The nanobody covered a stretch of helical surface and an adjoining loop on a T20D4.11-like domain-containing protein from Caenorhabditis briggsae. The helices offered histidines, hydrophobic side chains and acidic residues, while the loop mixed prolines with aromatic and further acidic residues. All structures and outcomes described here were computed, and none was measured.

Target sequence: MRKINTTCTDFLKCATKFKCGRTRKDVEEINKAVTLCDFHAFHLSPGWLDCVEKLDTTCVREWDPFPDLEGTEEENTVKQKEACRNFFGKDNCMEKEMLDMCSLDLWEDIRKHYLATNKVIKACDFD

Starting nanobody: QVQLQESGGGLVQAGGSLRLSCAASGRTSSIKLMGWFRQAPGKEREFVAAVRLYDGRTYNADSVKGRFTISRDNAKNTVSLQMNSLKPEDTAVYYCAAGAIGSLRLELYDYWGQGTQVTVSS

Structure prediction before any mutation:
Amino acid sequence: MRKINTTCTDFLKCATKFKCGRTRKDVEEINKAVTLCDFHAFHLSPGWLDCVEKLDTTCVREWDPFPDLEGTEEENTVKQKEACRNFFGKDNCMEKEMLDMCSLDLWEDIRKHYLATNKVIKACDFD
Amino acid sequence: QVQLQESGGGLVQAGGSLRLSCAASGRTSSIKLMGWFRQAPGKEREFVAAVRLYDGRTYNADSVKGRFTISRDNAKNTVSLQMNSLKPEDTAVYYCAAGAIGSLRLELYDYWGQGTQVTVSS
Repeated sequence: MRKINTTCTDFLKCATKFKCGRTRKDVEEINKAVTLCDFHAFHLSPGWLDCVEKLDTTCVREWDPFPDLEGTEEENTVKQKEACRNFFGKDNCMEKEMLDMCSLDLWEDIRKHYLATNKVIKACDFD
Repeated sequence: QVQLQESGGGLVQAGGSLRLSCAASGRTSSIKLMGWFRQAPGKEREFVAAVRLYDGRTYNADSVKGRFTISRDNAKNTVSLQMNSLKPEDTAVYYCAAGAIGSLRLELYDYWGQGTQVTVSS
């Protein structure tokens, strides 16, 4: 993967042009990279930064939708199942706090980016 | 804007030590995790160590356990990597990285420094 912030910006400018004439598999890999780059760009956005600066809560601090699977197979299965059940925090607390302290528009952006990234890394099966 | 600046790289003899530092500046309140990756020529970038900022929990790659220690400065969003008992295979560009989510996965770190060269000679 290329260097993050600058590389993603340059990649996104050219991504549509790179798809022409490519195989379906190549286009899929480009689309995955676009999704991840959009995810990182979102975390640089004023909307995201303005919102999370207001939130110094246990919900936000402990929110771990993509946990590390460093244990045994059994431990990782339990950890992944818990993360998927709490994908937007315990008792959906991320939605509640983002709507309360920020905005519906931002919450919808958060939900969109995190669900799209989930599909790329295949962490949770919500379908 | 979040910027990460590494310092402390250089040339050292095998068996020696170096201390890397990374300072985060700008809008840093969103950062949950800071850490280090490294990349040797022709190799993939690999995880080295990380610290979770809200509770101080640390993580180390197996290849550096017992030799490298990550720590943070509570007064600033600064982390350091103390590298002891250095080996020629530790030679790489070391990148500071930070994430808005607390994942150690390479593709989920949002912010990266420019890197600092560490060279360990025989």

Numbering is sequential along each chain, with no antibody scheme. Every replacement was in the binder, and each candidate was built on and compared with the incumbent, the best design up to that point.

The first candidate combined S29→N in CDR1 with D110→N in CDR3. S29 had grazed the target's E53, and D110 had hydrogen-bonded to its H40 and H43. The pair was predicted to impair binding. N29 still only grazed E53, and N110 kept the bond to H43 alone, but the two effects could not be separated.

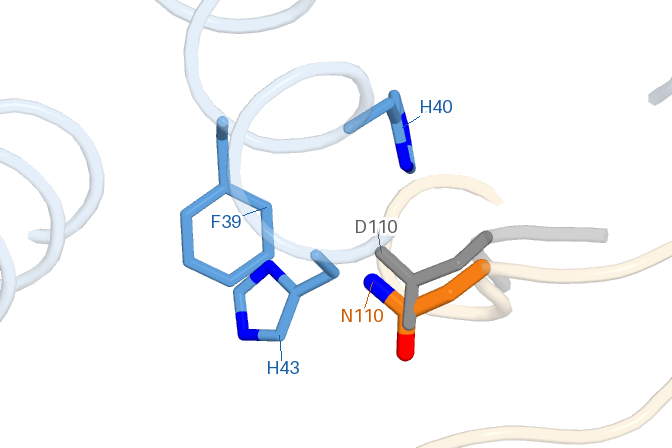
D110→N beside F39, H40 and H43, with the old side chain gray, the new one orange and target residues blue. Only one of the repeated predictions is pictured each time, with dashes for its possible hydrogen bonds; a bond that most other predictions lack is treated as absent in the text.

D110→L put a hydrocarbon in place of the same histidine-binding aspartate. The predicted effect was negative. Leucine packed against the target's H40 and H43, but binder Y111 lost its hydrogen bond to the H43 backbone, suggesting that leucine's length disturbed its neighbor.

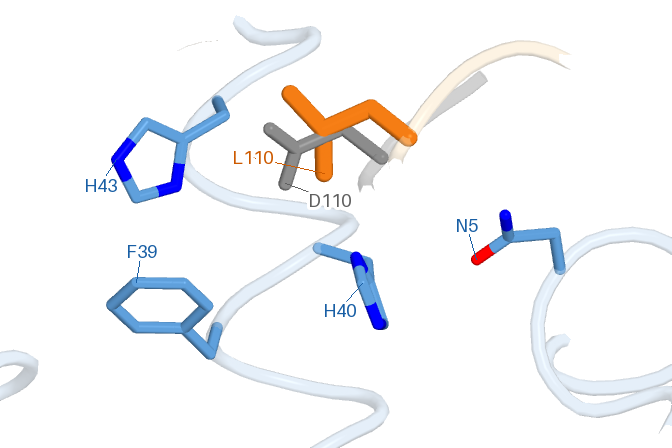
D110→L beside target F39, H40 and H43.

D110→V also gave up the aspartate's bonds to the target histidines. It was predicted to stabilize the complex and became the incumbent. Valine packed against both rings and the target's F39, and binder Y111 kept its bond. A compact, branched hydrocarbon probably suited this aromatic patch better than a charge did.

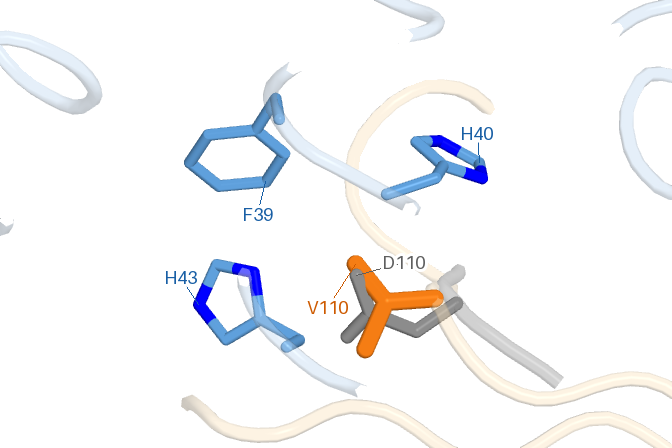
D110→V beside target F39, H40 and H43.

S29→A came with S103→R in CDR3. S29 now rested on the target's E53, while S103 touched its F66 and hydrogen-bonded to that residue's backbone. The candidate was predicted to bind better, and both replacements were carried forward. A29 packed against target V52 and E53, and the backbones of binder T28 and A29 bonded to E53. R103 lay along target F66 and L69, paired backbones with F66, and bonded to Q80 and the P67 backbone. Either site could have supplied the gain.

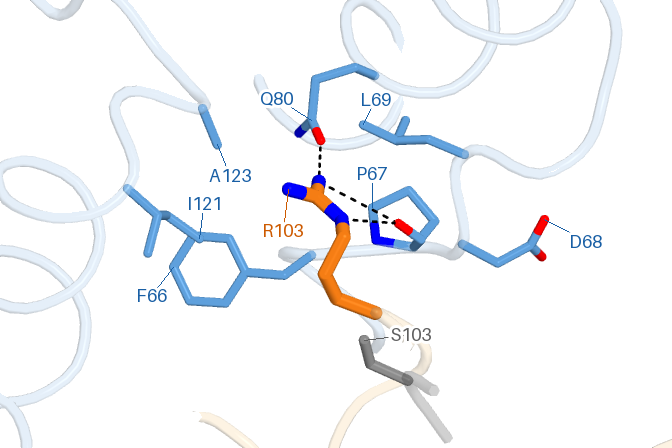
S103→R among target F66, P67, L69 and Q80.

K32→E reversed the charge of a CDR1 lysine that had bonded to the backbones of target V60 and W63. It was predicted to be strongly deleterious, and no reliable bound arrangement emerged. Glutamate cannot donate hydrogen bonds to backbone carbonyls, and the nearby target D64 may have repelled it.

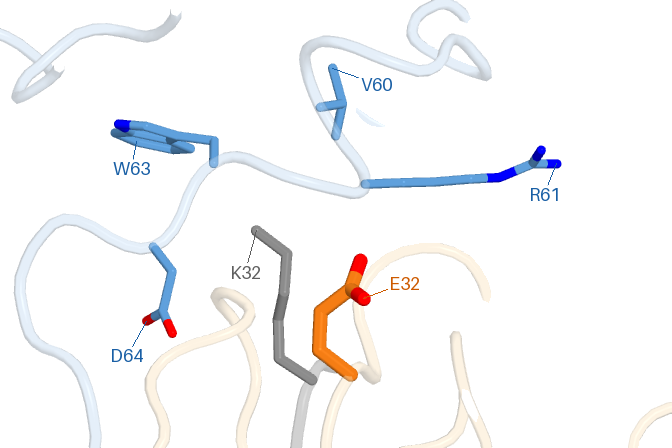
K32→E near target V60, R61, W63 and D64.

G102→Y added a ring in CDR3, where the glycine backbone had bonded to target D64, F66 and D68. This was predicted to destabilize the complex greatly. The binder shifted, and tyrosine met target D56, V60 and R61 instead. The ring was probably too large for the space against the loop.

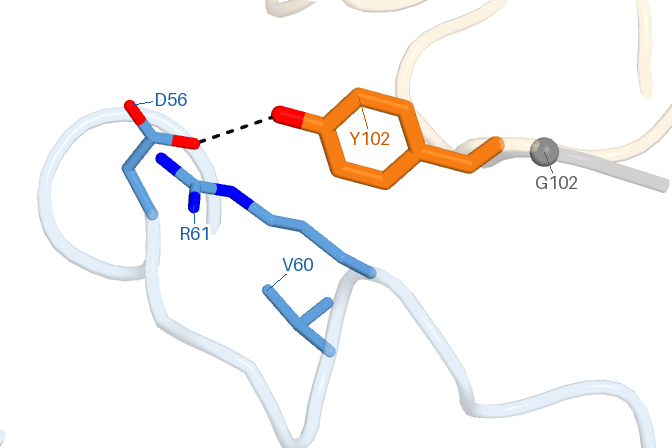
G102→Y near target D56, V60 and R61, with the old binder laid onto the new pose.

L106→H changed a CDR3 residue that had no persistent target contact. Binding was predicted to be worse. Histidine made no lasting contact either. Binder T28 and A29 lost their backbone bonds to target E53, but the contacts did not explain how so distant a replacement caused this.

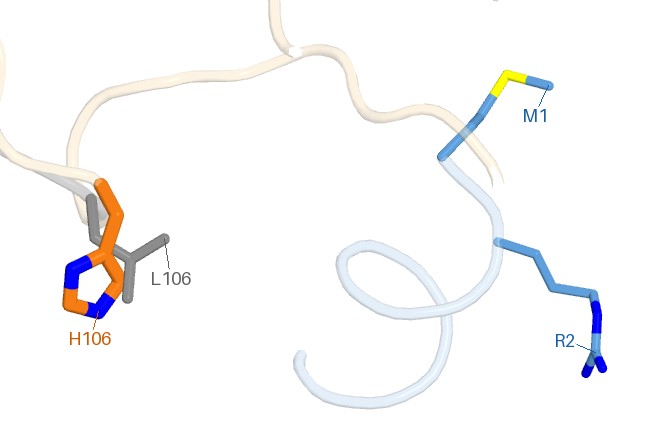
L106→H with target M1 and R2.

A29→T was paired with L108→I in CDR3. A29 had fitted against target V52 and E53, and L108 against I121. The predicted effect was strongly negative. In a shifted pose, I108 lay on target F39, H40, H43 and L44, T29 hardly reached E53, and binder R27 lost its salt bridge to target D50. Either new branch near the backbone may have upset the fit.

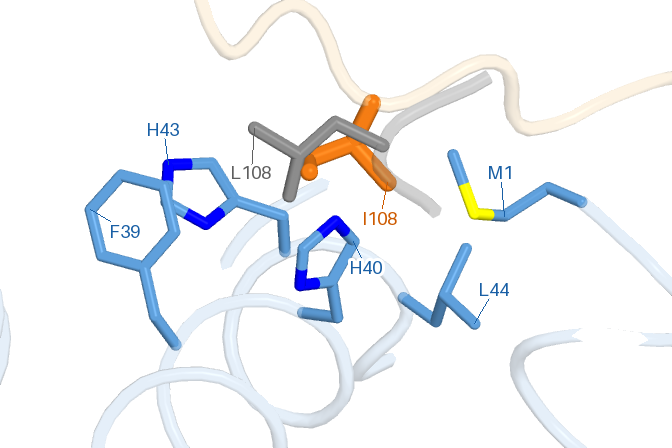
L108→I near target F39, H40, H43 and L44, with the old binder laid onto the new pose.

I101→W enlarged a CDR3 side chain that had packed against target F66 and Y114. The candidate was predicted to bind much worse. Tryptophan touched target W63, P65 and Y114 and bonded to Y114, but binder T28 and A29 lost their bonds to target E53. Accommodating the indole may have pulled CDR1 out of place.

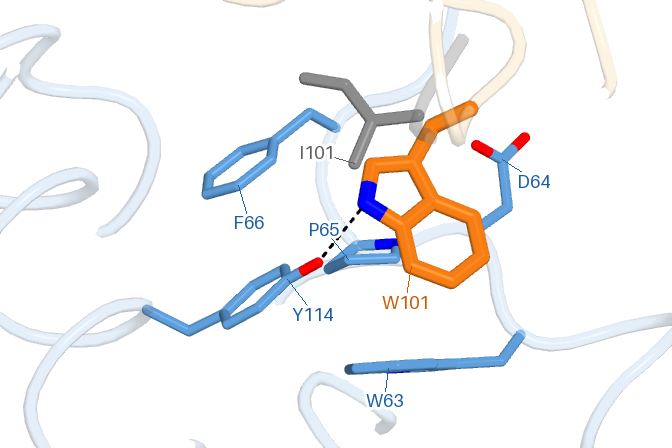
I101→W among target W63, P65, F66 and Y114.

R27→N in CDR1 accompanied E107→Q in CDR3. R27 had lain on target L49 and E53 and formed a salt bridge with D50. E107 had touched target L36 and bonded through its backbone to H40. Together they were predicted to impair binding severely. N27 bonded to E53 and the L49 backbone but could not form the salt bridge, and Q107 kept only the H40 bond. Losing a positive charge beside the acidic helix was a plausible cause, though neither replacement was tested alone.

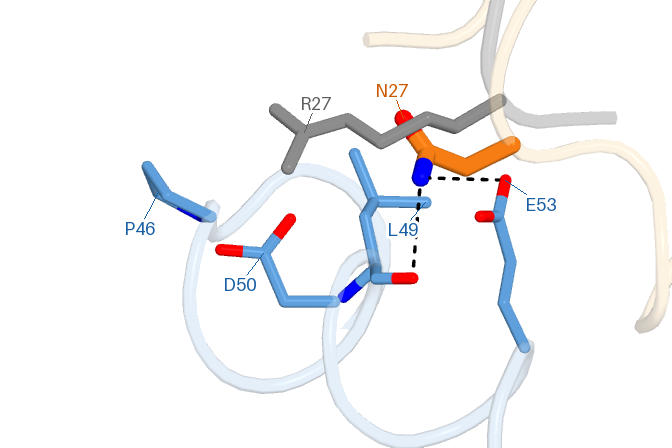
R27→N beside target L49, D50 and E53.

A29→Y replaced the methyl group nestled against target V52 and E53. A large destabilization was predicted. Despite its size, tyrosine only brushed those residues, and binder T28 lost its bond to E53. A small side chain seemed to let the CDR1 backbone approach the helix.

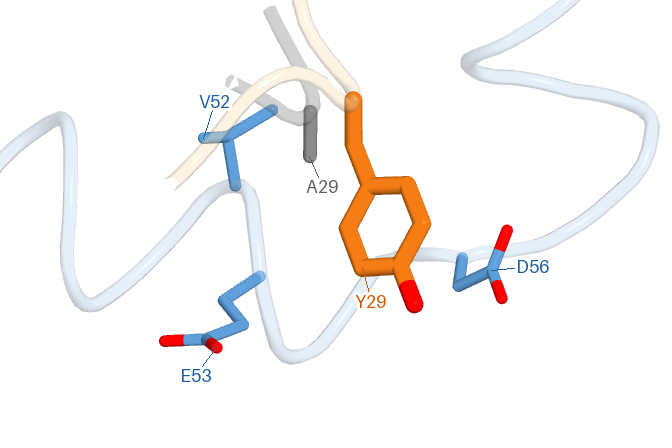
A29→Y near target V52, E53 and D56.

R103→F removed the arginine that had spanned target F66, P67, L69 and Q80. It was predicted to be highly deleterious, and the binder had no dependable pose. A rigid ring with no hydrogen-bond donor presumably fitted poorly where both serine and arginine had been accommodated.

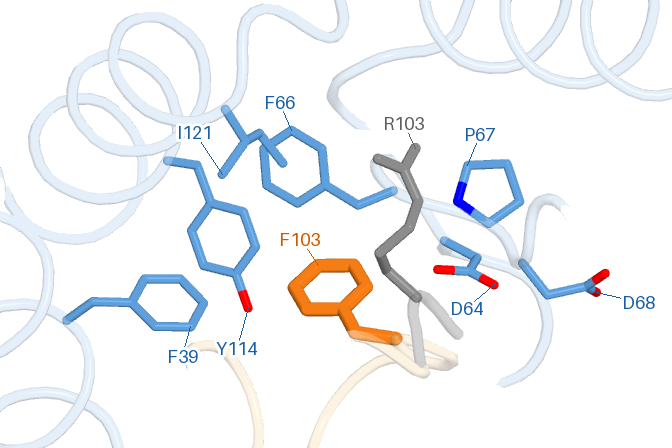
R103→F near target F66, P67 and D68, with the variant laid onto the earlier design's pose.

Y59→L altered a CDR2 tyrosine that had bonded to target D68 and packed against D68 and E70. The predicted effect was large and negative. Leucine scarcely reached E70, and the binder moved. The ring and its hydroxyl had probably helped anchor this acidic end of the loop.

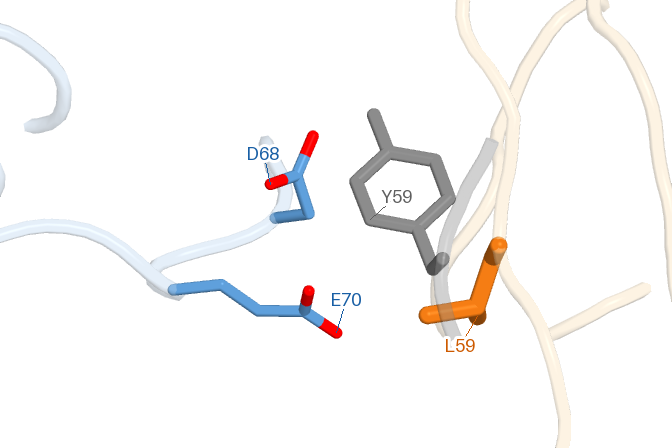
Y59→L beside target D68 and E70.

G102→T gave a small polar side chain to the glycine bonded to target D64, F66 and D68. This was predicted to improve binding, and it became the incumbent. Threonine kept the backbone bonds to D64 and F66, bonded to the D68 backbone, and added packing and a side-chain bond to D64. Binder I101 left target Y114 and gained D64 and P65. Threonine was apparently small enough to fit while supplying a useful hydroxyl.

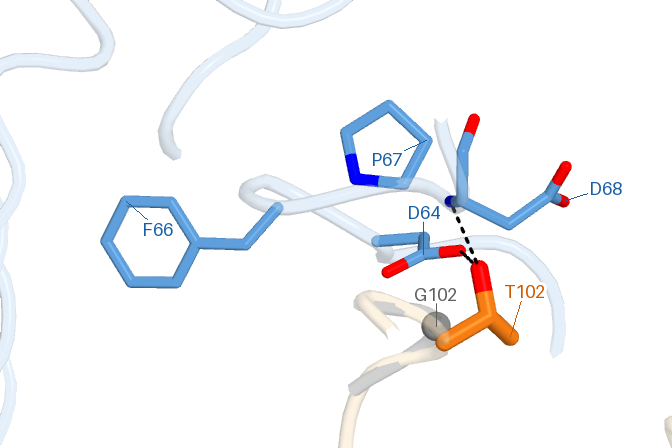
G102→T among target D64, F66, P67 and D68.

R52→N removed a CDR2 arginine that had formed a salt bridge with target D68 while lying near the like-charged K79. The replacement was predicted to be neutral, and the incumbent stood. Asparagine made no stable contact. The lost attraction and repulsion may have cancelled, and binder R57 also paired with D68.

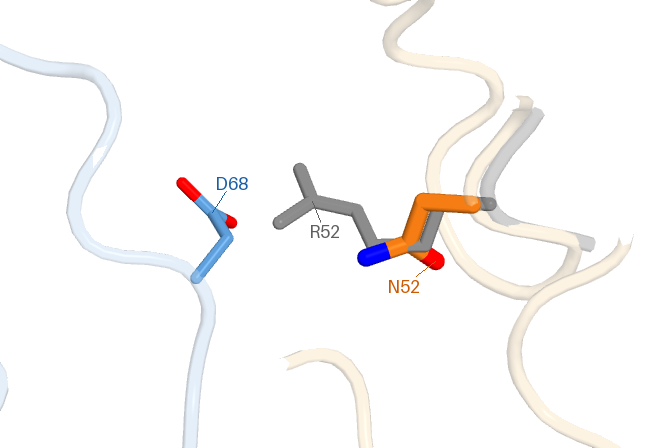
R52→N near target D68.

T102→H exchanged the threonine bonded to target D64, F66 and D68 for a ring. Much worse binding was predicted. The pose moved, leaving histidine against target R61 without any of those bonds. As with tyrosine, bulk was the likely problem.

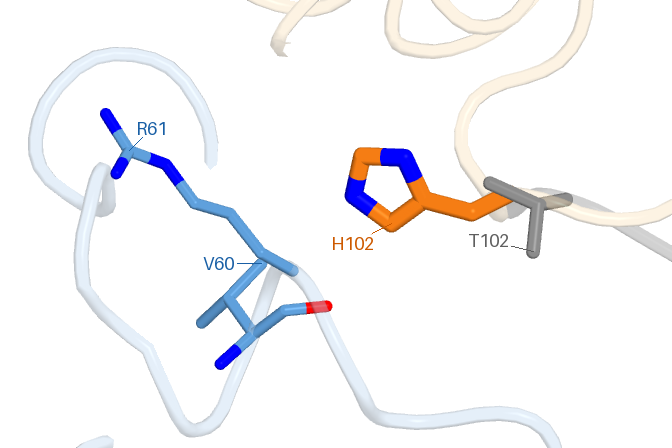
T102→H near target V60 and R61, with the old binder laid onto the new pose.

R105→E reversed a CDR3 charge on a side chain that had rested against target I121. The predicted effect was negligible, and arginine was retained. Glutamate had no regular partner, which suggested that the I121 contact contributed little.

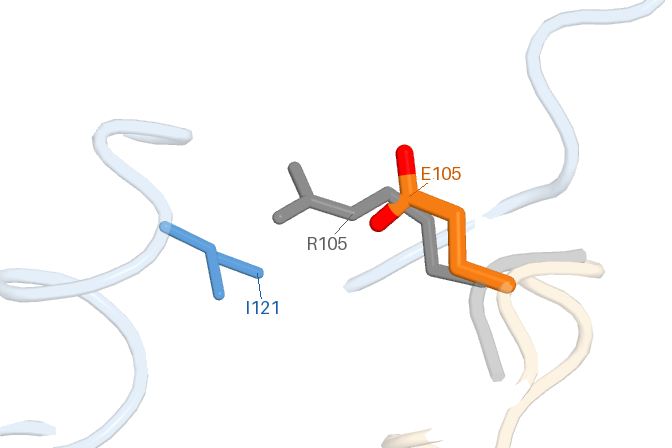
R105→E near target I121.

R57→H and Y59→W changed CDR2 together. R57 had formed a salt bridge with target D68 near K79, and Y59 had bonded to D68 and packed against D68 and E70. The pair was predicted to destabilize the complex substantially. H57 lost contact, whereas W59 reproduced the tyrosine's interactions, and binder A29 lost its bond to target E53. The missing salt bridge, the larger ring or both could have been responsible.

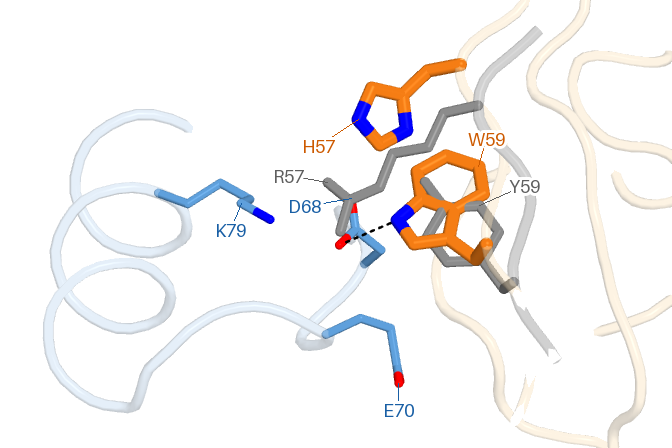
R57→H and Y59→W near target D68, E70 and K79.

The best design overall carried S29→A, G102→T, S103→R and D110→V. It was predicted to bind far better than the starting nanobody, with a confidently modelled interface.

Final nanobody: QVQLQESGGGLVQAGGSLRLSCAASGRTASIKLMGWFRQAPGKEREFVAAVRLYDGRTYNADSVKGRFTISRDNAKNTVSLQMNSLKPEDTAVYYCAAGAITRLRLELYVYWGQGTQVTVSS

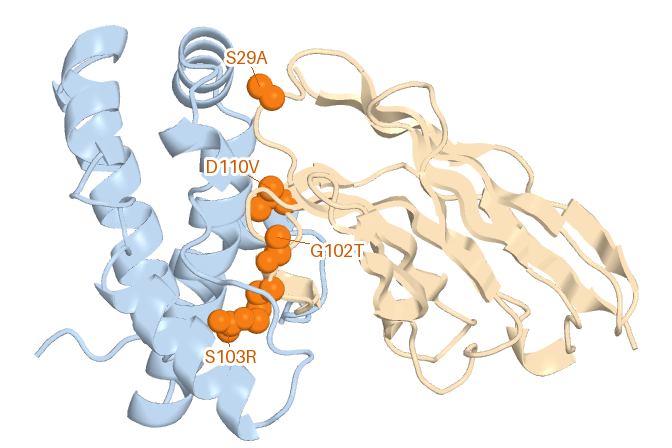
The final complex, with the target pale blue, the binder pale orange and side chains that differ from the start shown as orange spheres.

The predictions favored a binder that held three parts of this target. Along the target's D64–E70 loop, they favored isoleucine over tryptophan at binder position 101, a small hydroxyl-bearing threonine at 102 and tyrosine at 59, with arginines retained at 103 and 57. On the target's L49–E53 helix, they favored a small residue at binder position 29 and R27 beside D50, with binder K32 donating hydrogen bonds to the target backbone nearby. Over the target's F39, H40 and H43, they favored a compact valine at binder position 110 over aspartate or leucine. The support for binder R27, R57 and alanine over serine at 29 was less direct, since those comparisons involved paired replacements.

Binder positions 52 and 105 each tolerated a change. The replacements to avoid, as modelled, were rings at binder positions 29, 102 and 103, an acid at 32, leucine at 59 and histidine at 106. Many unfavorable candidates also lost the CDR1 backbone bonds to target E53, so new contacts were best judged alongside what they displaced elsewhere.